Interviewer: The target is a secreted Chitinophaga protein, annotated as a Por secretion system substrate, and the binder is a nanobody.

Target sequence: MDQWSFILVASQLAGIFSVGEKAYTIRQDGAYANRFEISVAGDKVRGPVILTVLNDQHIPVRIIPFEPSSFASAQKVQLTGLPSGKYIFNFSLTGKAGEKAFEIRQE

Starting design: QVQLQESGGGLVQAGGSLRLSCAVSGSVSSPHYMGWYRQAPGKQREFVASIFDGGSTKYRDSVKGRFTISRDNAKNTVYLQMNSLKPEDTAVYYCNAIVRLAGGSGSFGNYWGQGTQVTVSS

Folding the sequences together gives this model.
């Protein structure tokens, strides 16, 4: 089930579950559709980690850098101030990136 | 001070080619994201192509196979090679860049160029 949670919304993603021998998960909160939890499995994260959120016109609307060491625990993200709709999350881990789409609803 | 400058636009016959450039000045680091967008008179701006610093690219469906985006990090420049141009490609082309800002808490700046005109005659 967990590997399907970050594929379910974005069928056009390349199915990247590992970036440089590391796996990550982006989980949308079931109650708050603008809240997400990001986890990275494996050894300590090294190098830049950046989440880029693009709207349905492919325009970047949020860029969220993370300290690599912060992934000792799951990272929580809340995307306020964006219109409800479809967004593409580009998660860059150590220079390699995966993409996943989510429907965001502001409450 | 970060600035973006597009170049390479002009008038070309249908079937021809142009190469657009977007140079980023005033930044000490390579941009995280660079994109090309276009706007024809009376239409909304539309996405054309993008490239992330890791090399991942995307294209609007109507330009796939005709346009190629690339970057030269040594020059902080992104290119758009446009082949097999059609009259419907006529537009002002804008460069967008997302650049990490120095000295901050990991802040990014979102910058746009002034645009370069591409006109494709039939």
């Amino acid at each position: 089930m967990d590997q399907w949670s970050f594929i379910l919304v974005a069928s056009q993603l390349a199915g990247i579950f590992s970036v440089g021998e590391k796996a990550y998960t982006i989980r949308q909160d079931g109650a708050y559709a603008n809240r997400f939890e990001i986890s990275v499995a494996g050894d300590k994260v090294r190098g830049p980690v950046i989440l880029t959120v693009l709207n349905d016109q492919h325009i970047p609307v949020r860029i969220i850098p993370f300290e690599p060491s912060s992934f000792a625990s799951a990272q929580k993200v809340q995307l306020t101030g964006l219109p409800s709709g479809k967004y593409i999350f580009n998660f860059s881990l150590t220079g390699k990136a995966g993409e996943k789409a989510f429907e965001i609803r502001q409450e | 001070q970060v600035q973006l400058q597009e170049s390479g636009g002009g008038l070309v016959q249908a079937g021809g080619s142009l190469r657009l450039s977007c140079a980023v000045s005033g930044s000490v680091s390579s941009p995280h994201y660079m994109g090309w967008y276009r706007q024809a008179p009376g239409k909304q701006r539309e996405f054309v192509a993008s490239i992330f610093d890791g090399g991942s690219t995307k294209y609007r469906d109507s330009v796939k196979g005709r346009f190629t985006i690339s970057r030269d990090n040594a020059k902080n420049t992104v290119y758009l090679q446009m082949n097999s141009l059609k009259p419907e490609d006529t537009a002002v082309y804008y460069c967008n860049a997302i650049v990490r800002l120095a000295g901050g808490s990991g802040s990014f700046g979102n910058y746009w160029g002034q645009g370069t005109q591409v006109t494709v005659s039939s």

With each chain numbered sequentially, how does the nanobody sit?

Designer: Its CDR1 residue H32 rests against target I50 and hydrogen-bonds to T52, while Y33 lies against target L54 and P60. Both Y33 and framework Y37 hydrogen-bond to the backbone of target H58, in a loop where Y37 also meets I59 and framework F47 meets H58. From CDR2, F52 covers target T52 and N90, and K58 pairs with target E99. From CDR3, I98 contacts target P60 and I63, and F108 spans target I50, I63 and P65. However plausible they sound, all structures and binding effects here are computed, not measured.

Interviewer: Binder F52 covers T52 and N90 on the target's strands. How would F52->I change the interaction?

Designer: It is predicted to weaken it, so F52 stays. The mutant has no reliable placement on the target. A short, branched side chain probably cannot replace the ring's broad face.

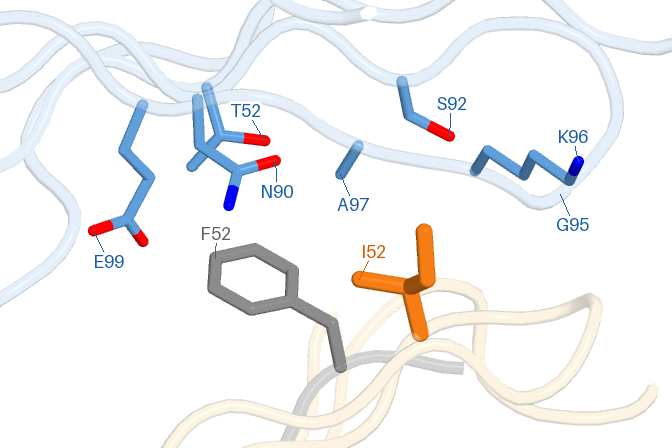
F52->I near target T52 and N90, with the old side chain gray, the new one orange and target residues blue. The close-ups each come from a single predicted structure, whose polar contacts are dashed; a bond that most other predictions lack is treated as absent in the text.

Interviewer: Binder I98 contacts target P60 and I63. Is the I98->V mutant worse at binding?

Designer: No, it's predicted to be better, and becomes the baseline. Valine keeps both partners. Binder N110 also gains a hydrogen bond to the backbone of target P60, and framework W112 settles against target I59. Losing a methyl group may let that loop nestle closer.

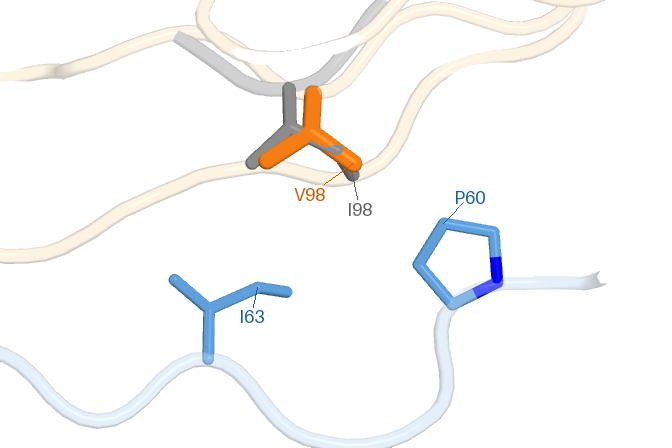
I98->V beside target P60 and I63.

Interviewer: Binder K58 forms a salt bridge with target E99. Rate K58->Y.

Designer: Very harmful, by prediction, so lysine stays. The modelled binding position becomes uncertain. Tyrosine has no positive charge to offer the glutamate, and its rigid ring may also fit poorly.

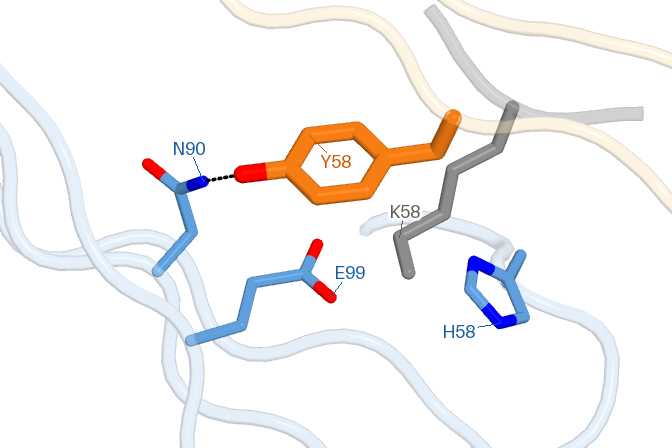
K58->Y with target H58, N90 and E99.

Interviewer: Binder Y33 touches target L54 and P60 and hydrogen-bonds to the H58 backbone. What would Y33->F do?

Designer: It should strengthen binding, and joins the baseline. The hydrogen bond disappears, but the ring keeps L54 and P60. Perhaps the hydroxyl's bond doesn't repay the cost of shedding water in such nonpolar surroundings.

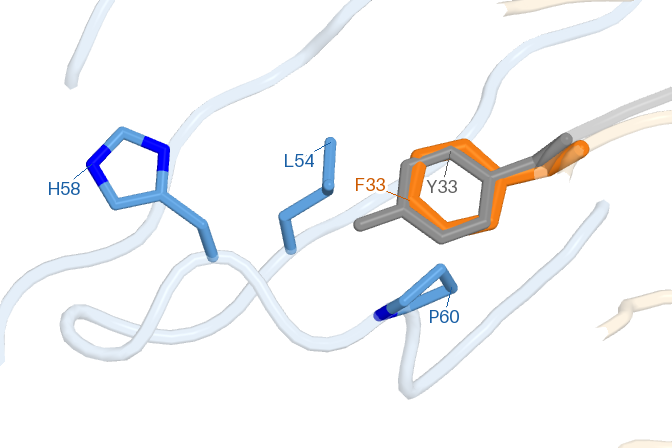
Y33->F among target L54, H58 and P60.

Interviewer: Back at binder F52, over target T52 and N90, is F52->Y worse than the baseline?

Designer: No, they're predicted to be comparable, and the baseline stands. Tyrosine covers the same residues, so the ring seems to do the work, with little gained from a hydroxyl.

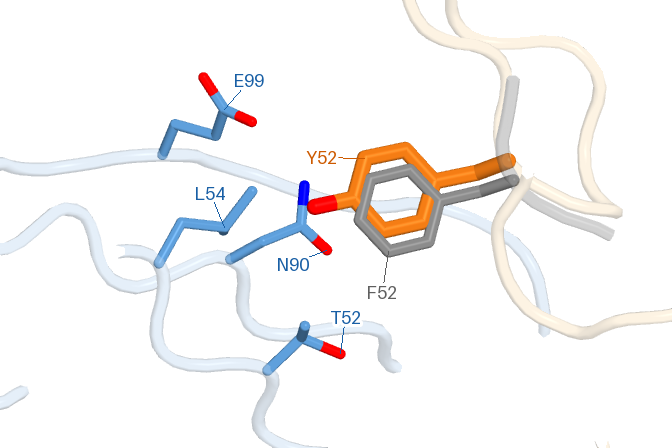
F52->Y with target T52, L54, N90 and E99.

Interviewer: Rate F52->M, replacing that same ring.

Designer: Harmful, most likely, so it is dropped. Methionine only grazes target T52 and N90. It is hydrophobic, but a thin, flexible chain probably covers this surface less well than a flat ring.

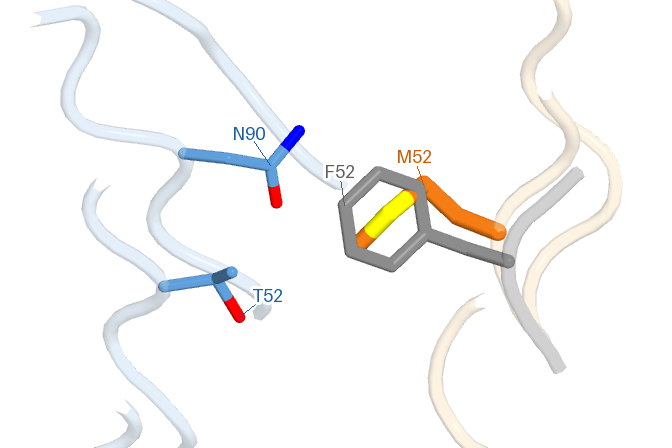
F52->M beside target T52 and N90.

Interviewer: Binder F33 lies against target L54 and P60. How would F33->M change the interaction?

Designer: It would greatly weaken it in the model, so F33 stays. Methionine still touches both residues, so the contacts don't explain the drop. Aromatic shape and rigidity may matter, since rings often sit well against proline.

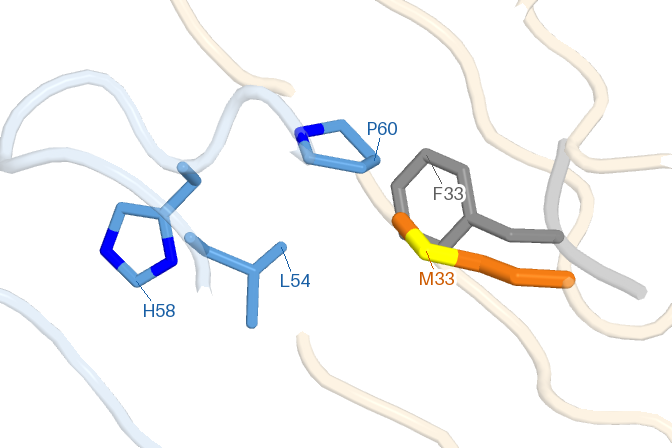
F33->M with target L54, H58 and P60.

Interviewer: Binder G54, in CDR2, just brushes target G95. Is the G54->H mutant worse?

Designer: No, the predictions are comparable, and glycine stays. Histidine leans against target G95 and A97, so there appears to be room, but extra contact here brings no clear benefit.

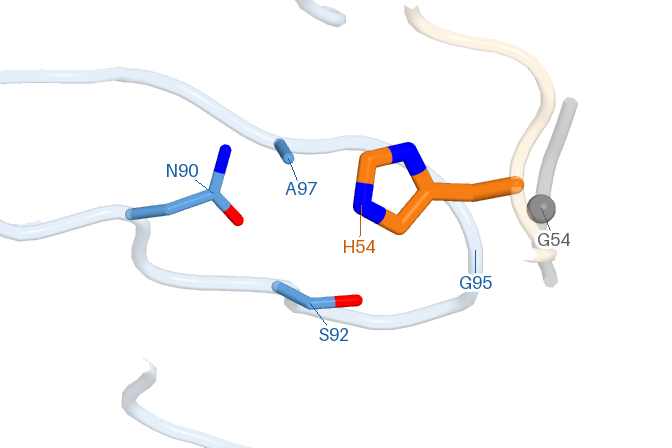
G54->H near target G95 and A97.

Interviewer: The baseline still has F52 over target T52 and N90. Rate F52->W.

Designer: Beneficial, most likely, and it is carried forward. Tryptophan keeps those partners and also reaches target L54. Its larger ring system plausibly buries more of the strand surface, including that hydrophobic leucine.

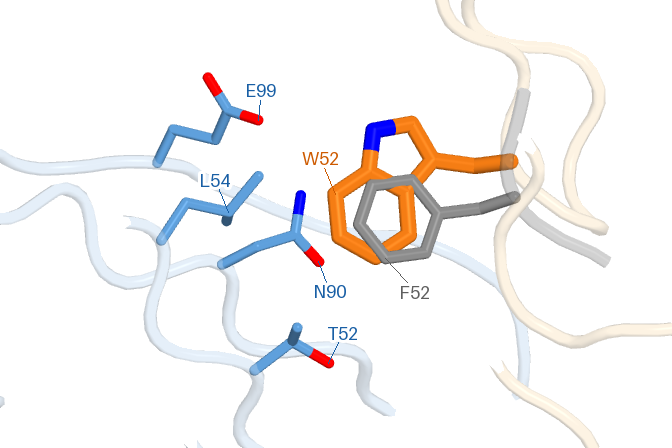
F52->W with target T52, L54, N90 and E99.

Interviewer: Binder W52 now spans target T52, L54 and N90. What would W52->T do?

Designer: It is expected to weaken binding sharply, so tryptophan stays. Threonine merely skims target N90 and A97, and binder W112 loses target I59. Removing the large ring may unsettle the fit well beyond this position.

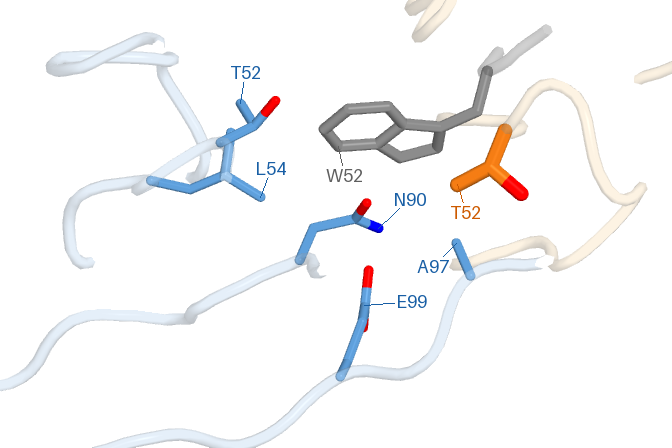
W52->T with target T52, L54, N90 and A97.

Interviewer: Binder R100, in CDR3, lightly touches target P48 and I50. Is R100->K worse?

Designer: No, they're comparable in the model, and arginine stays. Lysine keeps the charge but makes no lasting contact, which suggests that arginine's light touch contributes little.

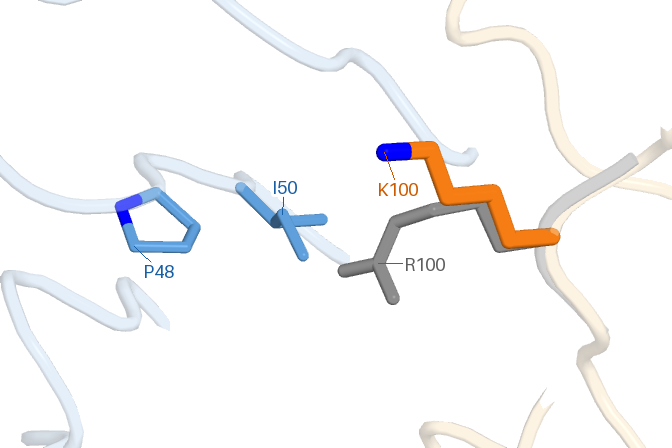
R100->K near target P48 and I50.

Interviewer: Rate W52->S, again replacing the binder's ring over target T52, L54 and N90.

Designer: Very harmful, most likely, and it is not kept. No dependable arrangement of the complex emerges. Like threonine, serine is small and polar, and presumably leaves that surface uncovered.

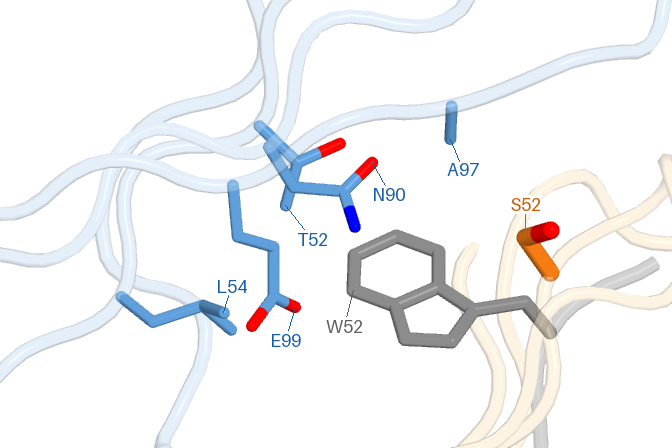
W52->S with target T52, L54 and N90.

Interviewer: Binder N96, at the base of CDR3, only grazes target P60. How would N96->V change the interaction?

Designer: It is predicted to weaken it greatly, so N96 stays. Valine has no persistent target contact, but so small a loss hardly explains the result. Asparagine may help shape the binder's own surface.

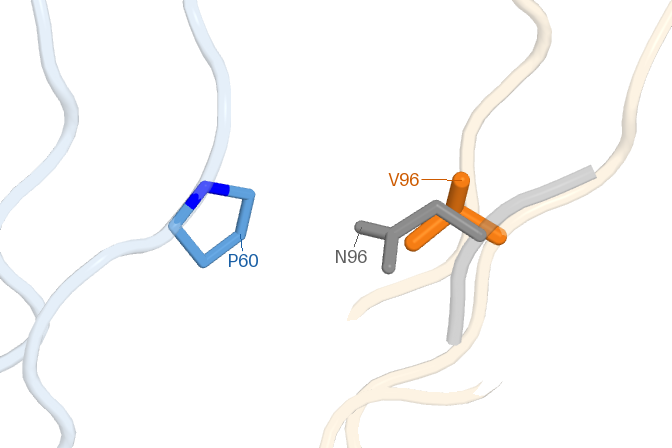
N96->V near target P60.

Interviewer: Binder F108 spans target I50, I63 and P65. Is the F108->Y mutant worse?

Designer: No, they're computed to be comparable, and phenylalanine stays. Tyrosine keeps the same partners, although binder H32 loses its hydrogen bond to target T52. Either ring seems to suit this hydrophobic patch.

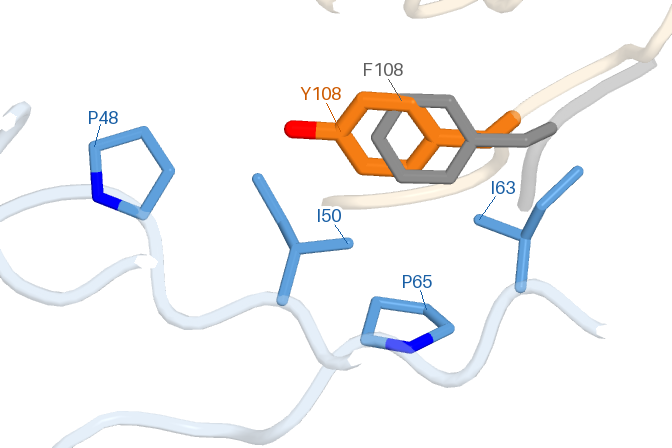
F108->Y with target I50, I63 and P65.

Interviewer: Next door, binder S107 has no regular contact with the target. Rate S107->T.

Designer: Neutral, most likely, so the baseline is unchanged. Threonine doesn't engage the target either, and its extra methyl probably has nothing there to press against.

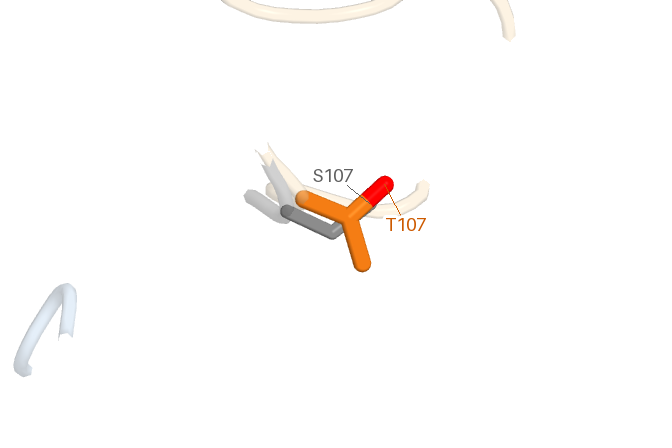
S107->T, with no target residue close enough to be drawn.

Interviewer: Binder H32 rests against target I50 and hydrogen-bonds to T52. What would H32->N do?

Designer: It would weaken predicted binding considerably, so histidine stays. Asparagine makes only faint contact with either residue. The hydrogen bond also vanishes in F108->Y without clear cost, so the ring's fit against I50 may be the more important loss.

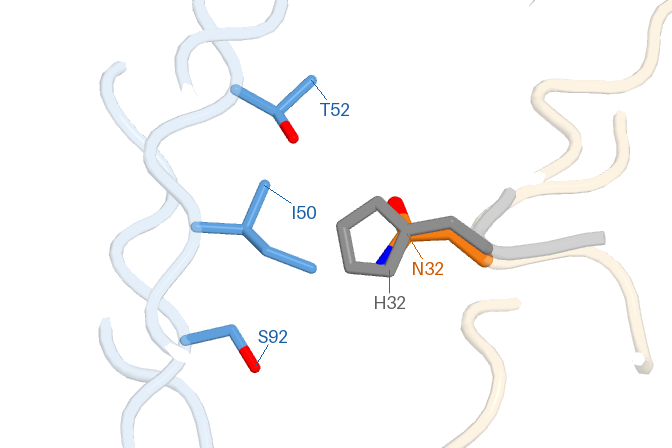
H32->N with target I50, T52 and S92.

Interviewer: Returning to binder N96 and its light touch on target P60, is N96->G worse than the baseline?

Designer: Yes, it's predicted to be worse, though by less than valine, and asparagine stays. Glycine makes no sustained target contact. Both replacements remove the amide, which is consistent with a structural role, but the contacts don't establish one.

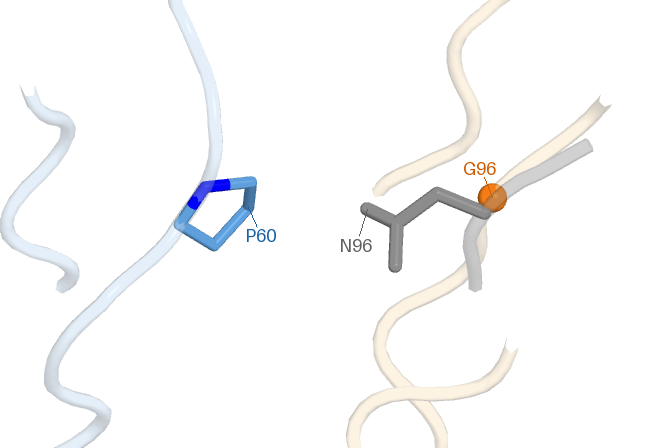
N96->G near target P60.

Interviewer: Which design comes out best overall?

Designer: The one carrying Y33->F + F52->W + I98->V. Its predicted binding is far better than the starting design's, and its interface is modelled with confidence.

Final design: QVQLQESGGGLVQAGGSLRLSCAVSGSVSSPHFMGWYRQAPGKQREFVASIWDGGSTKYRDSVKGRFTISRDNAKNTVYLQMNSLKPEDTAVYYCNAVVRLAGGSGSFGNYWGQGTQVTVSS

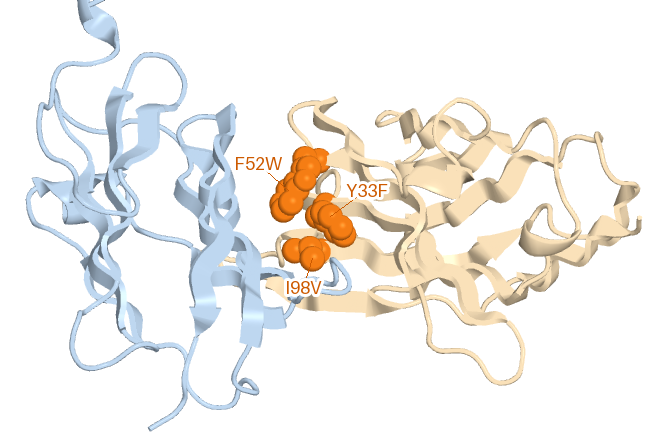
The final complex, with the target pale blue, the binder pale orange and side chains that differ from the start as orange spheres.

Interviewer: So what does this target want from a binder?

Designer: The predictions favor rings against its strands and the adjoining loop. Binder position 52 does best with tryptophan, covering target T52, L54 and N90. Position 33 prefers phenylalanine against target L54 and P60, position 32 favors histidine at target I50 and T52, and position 108 accepts phenylalanine or tyrosine over target I50, I63 and P65.

They also favor a compact valine at binder position 98 against target P60 and I63, lysine at 58 opposite target E99, and asparagine at 96 despite its slight contact. Binder Y37, F47, N110 and W112 hold the target loop from H58 to P60, though no mutant tests them directly.

The changes they argue against are small or non-aromatic replacements at binder positions 32, 33 and 52, trading the charge of K58 for a ring, and putting valine or glycine at 96. The substitutions tried at 54, 100 and 107 make little predicted difference.